Side-chain recognition between a minibinder and a Claviceps velvet domain-containing protein

The target is a velvet domain-containing protein from Claviceps.

Target sequence: MTKTEVFVQDPYRAQTGAPPCRVQVMTSIHPPIKAQFFPTEIYRGSVFAIANVHRDDGAPPPTDALNGTFIVTGFFEQMESEDKEICLFSWDELSFTTPGTFSLLIEVYEADSTGATLLGQVPTRKFTVMKEAVTGEPIVK

Starting binder sequence: MIPGDRVRSYPGDISVLIFRHRGFEVAVVRYAVDGVRIMEIRVADTEEEVERRAERVVERIPRRQ

Modelled complex:
């Protein structure tokens, strides 16, 4: 049984769920990293989000550190209790090629006929990528 | 704001936004089918390849008559 993600920020900014504390290299991150965005106005067009790798020590990560689909499109839903929309993102196919301690900076963009505009950004908490299989960390049931 | 982005428009309300992100070129193809907005994303190592991939998306968009 998966618990809902933590939403901790300004309702008009991007928010992210907590990734697993530890993941194995070359293994899809599970549960998927999720984010959501609450538009301040009607942005019903093309909204996408990029997961950007950041190392804990501030050094640049290898260019190919993140494998899989790191740019995803937003899926809009009408919020039941409000006359507002919510934009949901899910990275179902992400893995790391390099061990280390990282976080992901989620950047939410809107694309239009003139280019792309950053709407909001939020970091995930830190997590450890290991070569060894992750043991002792149960998946939420 | 994405630095260095480029936008190319095609007939039929189709646009392709191309930009570089970290070590990759990214193309965002936006279009509409029957009034529904659709966005497809392609990624490649080089501008030439990502443009090619974006053009293949554009080629398969249903044409209105």
């Amino acid at each position: 049984m998966t618990k809902t993600e933590v939403f901790v920020q300004d309702p008009y900014r991007a928010q992210t769920g907590a990734p697993p504390c530890r993941v194995q290299v070359m293994t899809s991150i599970h549960p998927p990293i999720k984010a959501q965005f609450f538009p301040t106005e009607i942005y019903r067009g093309s909204v996408f989000a990029i997961a950007n790798v950041h190392r804990d020590d501030g050094a640049p990560p290898p260019t190919d550190a993140l494998n899989g689909t790191f740019i995803v499109t937003g899926f809009f839903e009408q919020m039941e209790s409000e006359d507002k929309e919510i934009c949901l993102f899910s990275w179902d196919e992400l893995s790391f090629t390099t061990p280390g301690t990282f976080s992901l900076l989620i950047e939410v963009y809107e694309a239009d006929s003139t280019g792309a505009t950053l709407l909001g950004q939020v970091p995930t908490r830190k997590f450890t990528v290991m070569k060894e299989a992750v043991t002792g960390e149960p998946i939420v049931k | 704001m994405i630095p260095g982005d480029r936008v190319r428009s095609y007939p039929g309300d189709i646009s392709v936004l191309i930009f570089r992100h970290r070590g990759f070129e990214v193309a965002v193809v936006r279009y509409a089918v029957d009034g529904v907005r659709i966005m497809e994303i392609r990624v490649a190592d080089t501008e030439e390849e990502v443009e090619r991939r974006a053009e293949r998306v554009v080629e398969r968009i249903p044409r209105r008559q």

All structures and changes in binding described here are computational predictions, not experimental observations.

1. H21E puts an acidic side chain in the binder's second strand. The starting design has no reliably predicted position on the target, so H21 has no assignable partners. The mutant ranks about the same and is not kept. Its placement is equally uncertain, leaving no contacts to interpret.

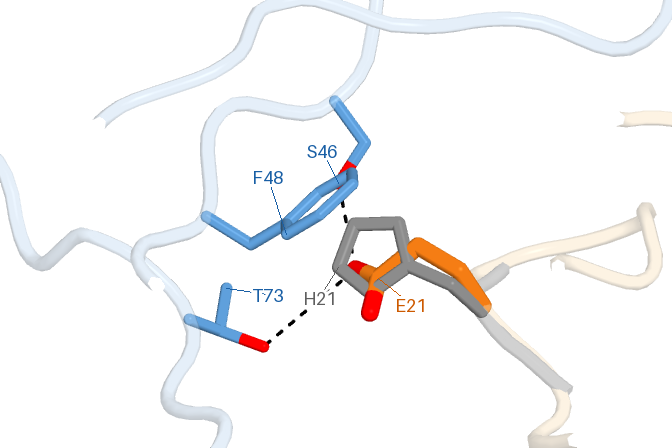
Close-up of H21E near target S46, F48 and T73, with the old binder laid onto the new pose, the old side chain gray, the new one orange and target residues blue. Here and below, any dashes link polar atoms that lie close in one sampled model; only those that persist from model to model count as bonds in the text.

2. R30Y exchanges an arginine in the binder's third strand, also without defined partners, for an aromatic residue. Computed binding goes down, and R30 stays. The mutation removes a positive charge and a flexible hydrogen-bond donor, but the complex is too uncertain to show whether either matters.

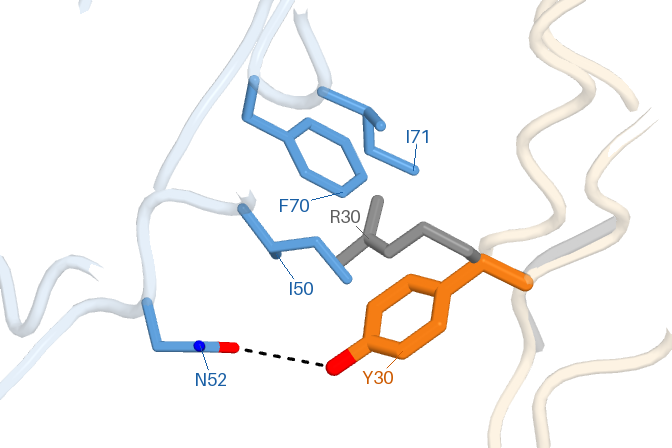
R30Y beside target I50, N52, F70 and I71, with the old binder overlaid on the new pose.

3. R22I replaces a binder loop arginine, whose contacts are likewise unknown, with a branched hydrocarbon. This mutant ranks worse than the start and is set aside. It finds no dependable placement, so the loss of a useful polar group is only a possible explanation.

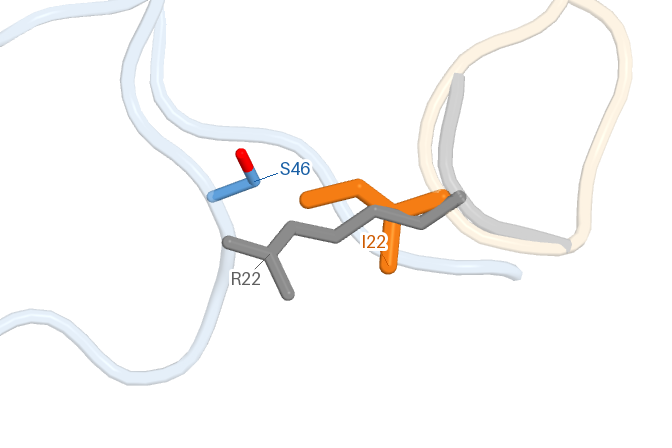
R22I near target S46, with the old binder overlaid on the new pose.

4. L17M trades leucine for methionine in the binder's second strand, again with no established contacts to go on. The change is predicted to diminish binding, and L17 is retained. Both residues are hydrophobic, which suggests that shape or flexibility matters, although the binding geometry remains unresolved.

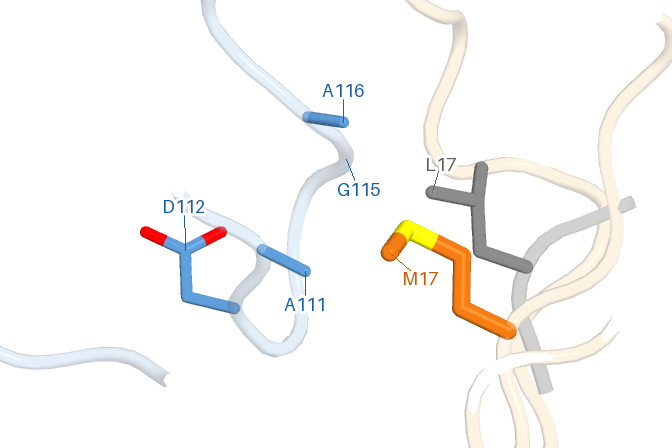
L17M with target A111, D112, G115 and A116.

5. V7Q introduces a polar amide into the binder's first strand, where the valine has no assignable target partner. The mutant ranks worse, leaving the start as the best design so far. No trustworthy interface emerges. Valine favors strand conformations, so the cost may lie in the binder's own fold.

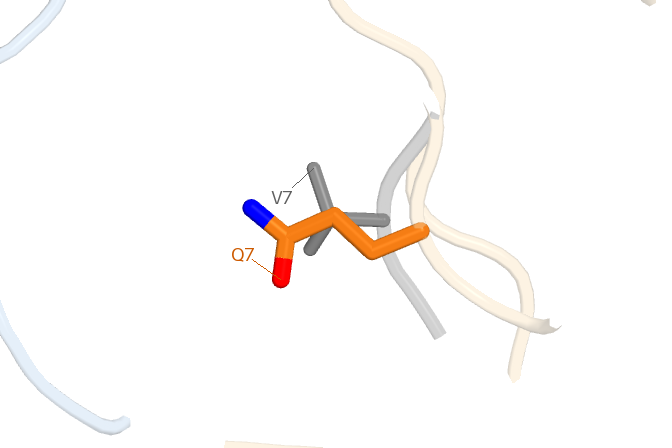
V7Q with the old binder overlaid on the new pose and no target residue near enough to draw.

6. F24K replaces a phenylalanine of undetermined contacts with lysine in the binder's third strand. Computed binding goes up sharply, and the mutant becomes the best design so far. The binder now has a well-defined position, with K24 against target F70. Lysine can lay its hydrocarbon stem on an aromatic ring while keeping its charge in water, which may suit this site better than a second ring does.

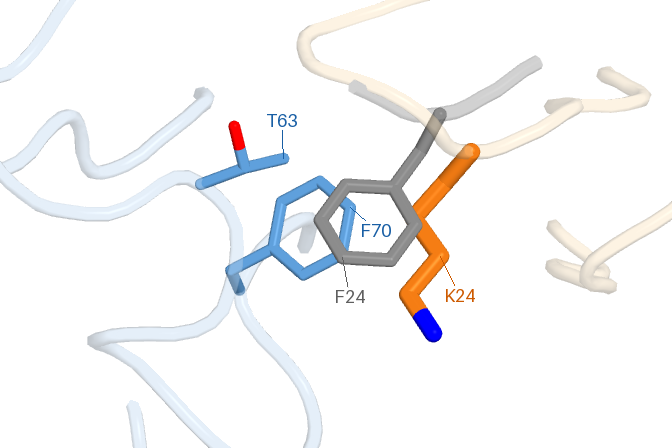
F24K with target T63 and F70.

7. I2R alters the binder's N-terminal loop in the design carrying F24K. I2 lies against target Y109 and A116 and shares a backbone hydrogen bond with A116. The mutant ranks worse and is dropped. Arginine still meets Y109 but loses its hold on A116. New contacts elsewhere, including a hydrogen bond from binder D5 to the target A116 backbone, apparently do not make up for the isoleucine's nonpolar fit.

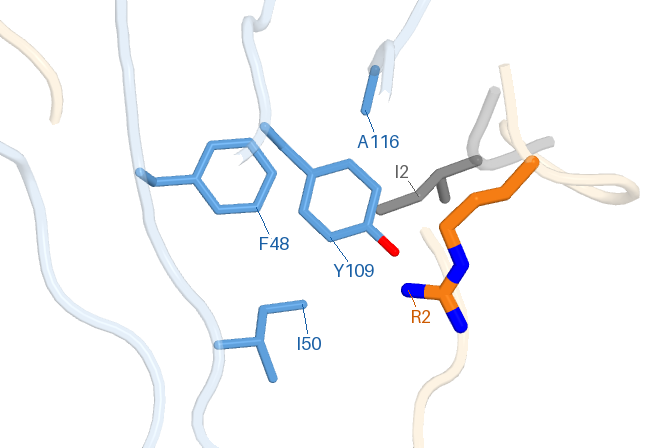
I2R with target F48, I50, Y109 and A116.

8. I2S puts a small polar residue in place of the same isoleucine, the partner of target Y109 and A116. Computed binding falls steeply, so I2 remains. Serine makes no lasting contact with the target, although binder L17 gains one with A116. The loop probably needs nonpolar bulk here to stay against the surface.

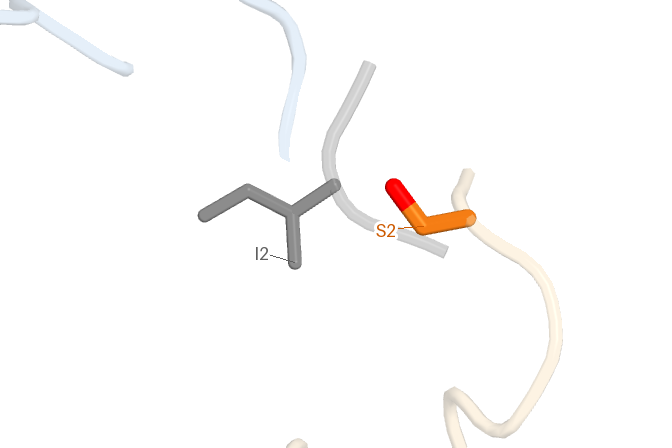
I2S with the old binder overlaid on the new pose and no target residue within drawing range.

9. M39L changes a residue of the binder's fourth strand that rests on target S46, V47, F48 and T73. The mutation is predicted to boost binding and is carried forward with F24K. Leucine gives up T73 and keeps the others. Meanwhile binder L17 reaches target A116 and binder F19 reaches target I50 and I71, while hydrogen bonds from binder H21 to target N52 and binder R30 to target S46 disappear. The shorter side chain may let the sheet settle into nonpolar contacts worth more than those bonds.

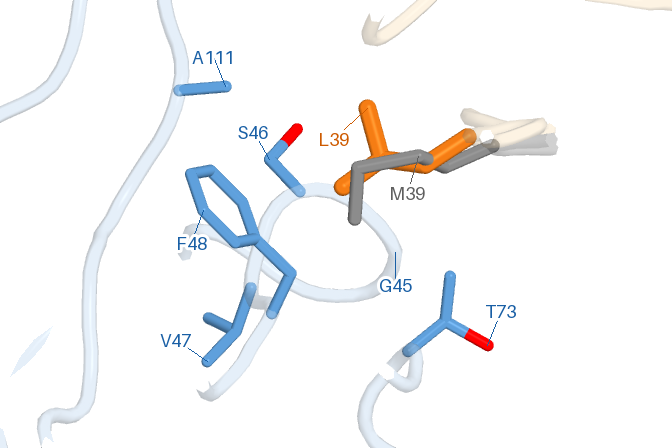
M39L among target S46, V47, F48, T73 and A111.

10. R30V shortens the binder arginine that now hydrogen-bonds to the backbone of target A111 and lies along A111 and D112. The mutant ranks far worse than the best design so far and is discarded. Valine touches only D112, and binder L17 loses target A116. Although binder S15 gains a hydrogen bond to the target S113 backbone, arginine's reach and donor groups seem hard to replace.

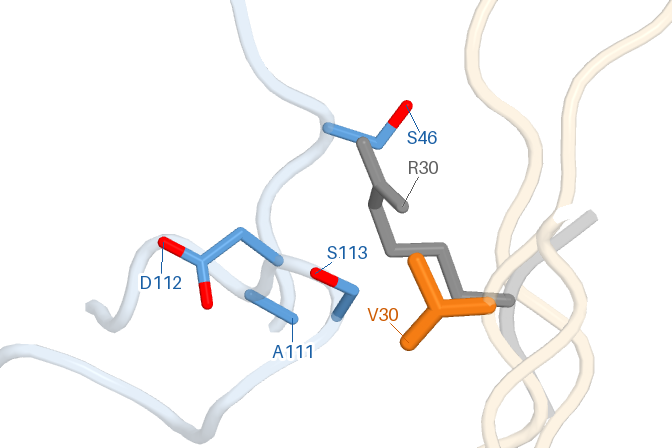
R30V with target S46, A111, D112 and S113.

11. I41M substitutes an unbranched chain for a fourth-strand binder isoleucine that contacts target I71 and T73. A large drop in computed binding follows, and I41 stays. Methionine keeps those partners and adds V72, while binder V43 loses target F70. The contacts hardly explain so large an effect; isoleucine's rigidity and preference for strands may be what counts.

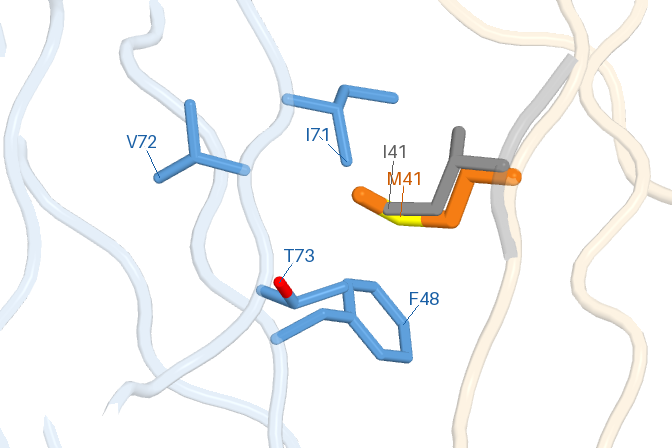
I41M with target F48, I71, V72 and T73.

12. M1R changes the binder's first residue, which is hydrogen-bonded backbone to backbone with target A116. Computed binding is essentially unchanged, and the mutation is not adopted. Arginine only grazes target Y109, A116 and L118, and binder F19 and V26 lose contact with target I71. The terminal side chain probably contributes little in either form.

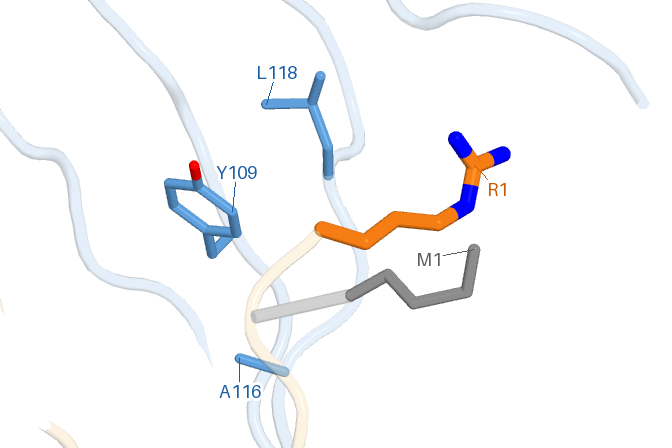
M1R with target Y109, A116 and L118.

13. R30S places a short hydroxyl side chain where the binder's arginine touches target A111 and D112 and bonds to the A111 backbone. The mutant ranks worse and is not kept. Serine has no persistent target partner, while binder V7 moves from target T114 to S113 and binder L17 picks up target F48. Polarity alone appears insufficient, since a donor must also be long enough to reach the target backbone.

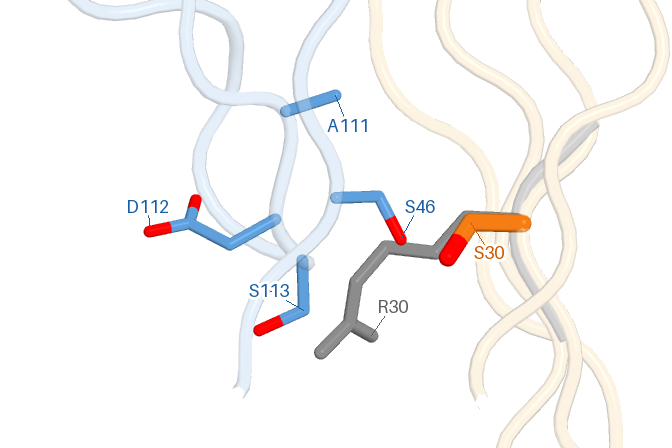
R30S with target S46, A111, D112 and S113.

14. D5L replaces a binder loop aspartate that only brushes target G115 and A116. The mutant ranks better, and D5L joins F24K and M39L in the best design so far. Leucine sits against G115. Binder I2 exchanges target A116 for F48, binder L17 gains target A111, and binder V7 loses target T114. Glycine leaves its backbone exposed, and leucine can plausibly cover it without the cost of stripping water from a carboxylate.

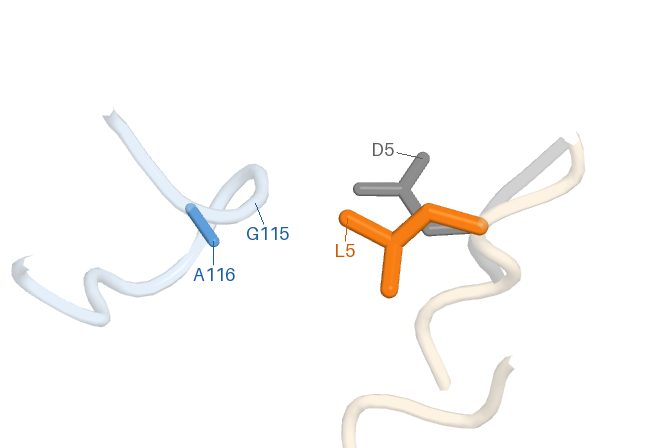
D5L with target G115 and A116.

15. R22Y puts an aromatic ring in the binder loop where arginine hydrogen-bonds to target N52 and the V53 backbone and leans on V53 and P61. The mutation is predicted to diminish binding, so R22 is retained. Tyrosine preserves the backbone bond and touches target N52, V53, A65 and L66, but no longer bonds to N52. Binder V26 and V43 also lose target F70. Accommodating the ring seems to cost more than is recovered, even with new hydrogen bonds from binder H21 and G23.

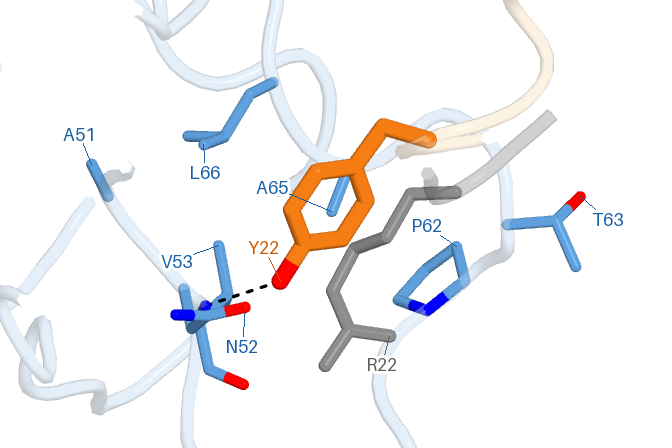
R22Y among target N52, V53, T63, A65 and L66.

16. I41N introduces an amide of similar size where the binder's isoleucine now covers target I71, V72 and T73. Computed binding goes down greatly, and the mutant is dropped. The binder shifts, bringing N41 against target G115 and into a hydrogen bond with the A116 backbone. Binder R22, K24 and V28 lose their packing against target V53, F70 and F48, respectively. I41 probably helps fix the alignment of the whole sheet.

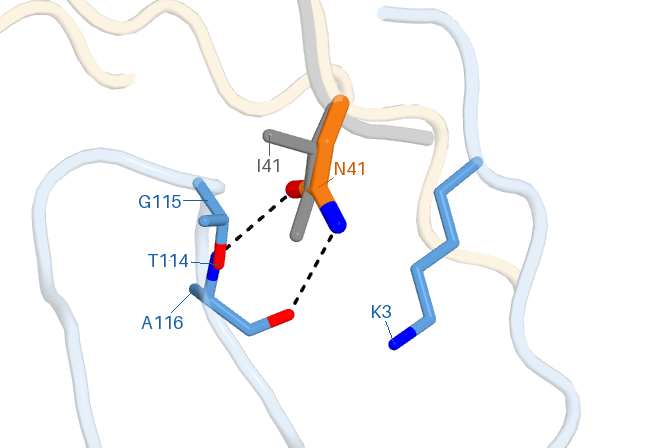
I41N near target K3, T114, G115 and A116, with the old binder overlaid on the new pose.

17. L39F enlarges the binder leucine nestled among target S46, V47, F48 and A111. This mutant ranks far worse, and L39 stays. The binder can no longer be placed on the target with any certainty. A site that accepts methionine and prefers leucine may simply lack room for a rigid ring.

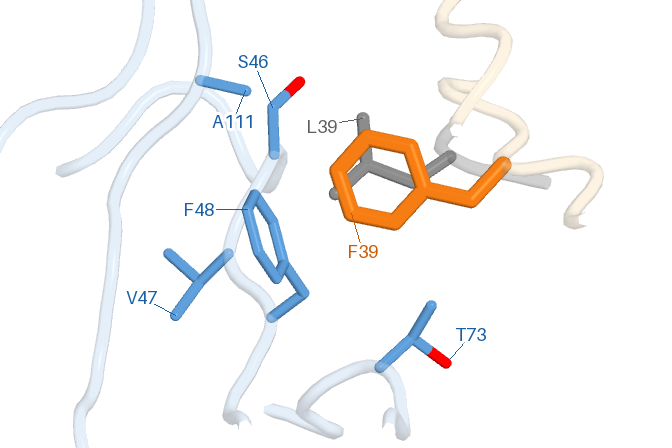
L39F with target S46, V47, F48, T73 and A111.

18. L17Y brings a phenol ring to the binder's second strand, where leucine meets target A111, G115 and A116. It is predicted to diminish binding substantially and is not carried forward. Tyrosine keeps A111 and G115 and hydrogen-bonds to the target D112 backbone, but loses A116. Binder H21 regains its bond to target N52, while binder L39 and R22 lose packing against target A111 and V53, respectively. The added bulk likely disturbs the fit more than the hydrogen bonds help it.

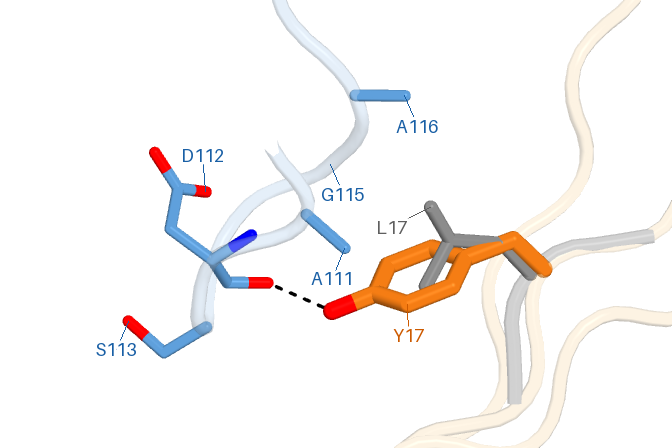
L17Y with target A111, D112, S113, G115 and A116.

19. I2R returns, now in a binder that also carries M39L and D5L and whose I2 rests on target F48 and Y109. Computed binding goes down, and isoleucine is kept. This time arginine holds no stable target contact. As before, a charged side chain appears to be a poor substitute for hydrocarbon at this aromatic patch.

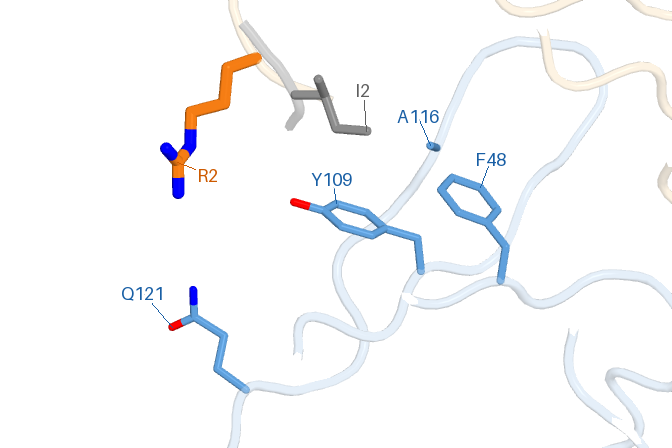
I2R with target F48, Y109, A116 and Q121.

The best design overall combines D5L, F24K and M39L. It ranks far better than the start, and its interface is predicted with confidence.

Final binder sequence: MIPGLRVRSYPGDISVLIFRHRGKEVAVVRYAVDGVRILEIRVADTEEEVERRAERVVERIPRRQ

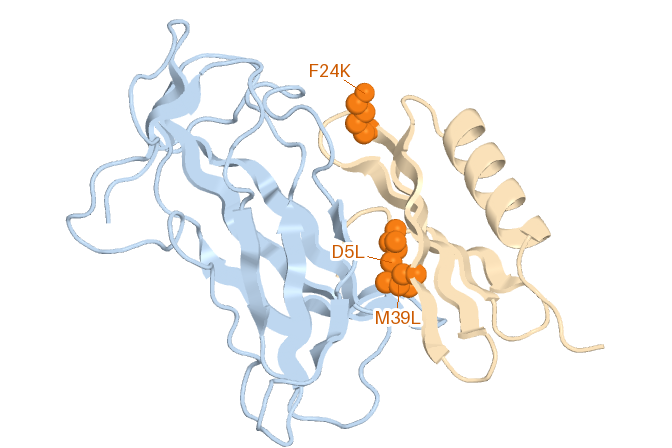
The whole final complex, with the target pale blue, the binder pale orange and the side chains that differ from the start shown as orange spheres.

Against this target, the predictions favor a binder sheet that lays closely fitted nonpolar side chains across target F48, I50, F70 and I71. Binder F19, H21, V26, V28 and V43 cover this surface, though their individual contributions are not established. The clearest preferences are for leucine at binder position 39, beside target S46 to F48; isoleucine at 41, along target I71 to T73; and leucine at 17, against target A111, G115 and A116. Binder I2 and L5 extend the nonpolar contact over target Y109 and G115.

Around this core, the predictions favor long, positively charged binder residues. R22 hydrogen-bonds to target N52 and the V53 backbone, R30 reaches the target A111 backbone, and lysine is much preferred to phenylalanine at position 24, next to target F70.

They disfavor aromatic replacements at binder positions 17, 22, 30 and 39, polar ones at 2 and 41, shorter side chains in place of R22 or R30, and methionine in place of the branched residues at 17, 39 and 41. An added hydrogen bond or contact is no assurance of better computed binding when the surrounding packing suffers.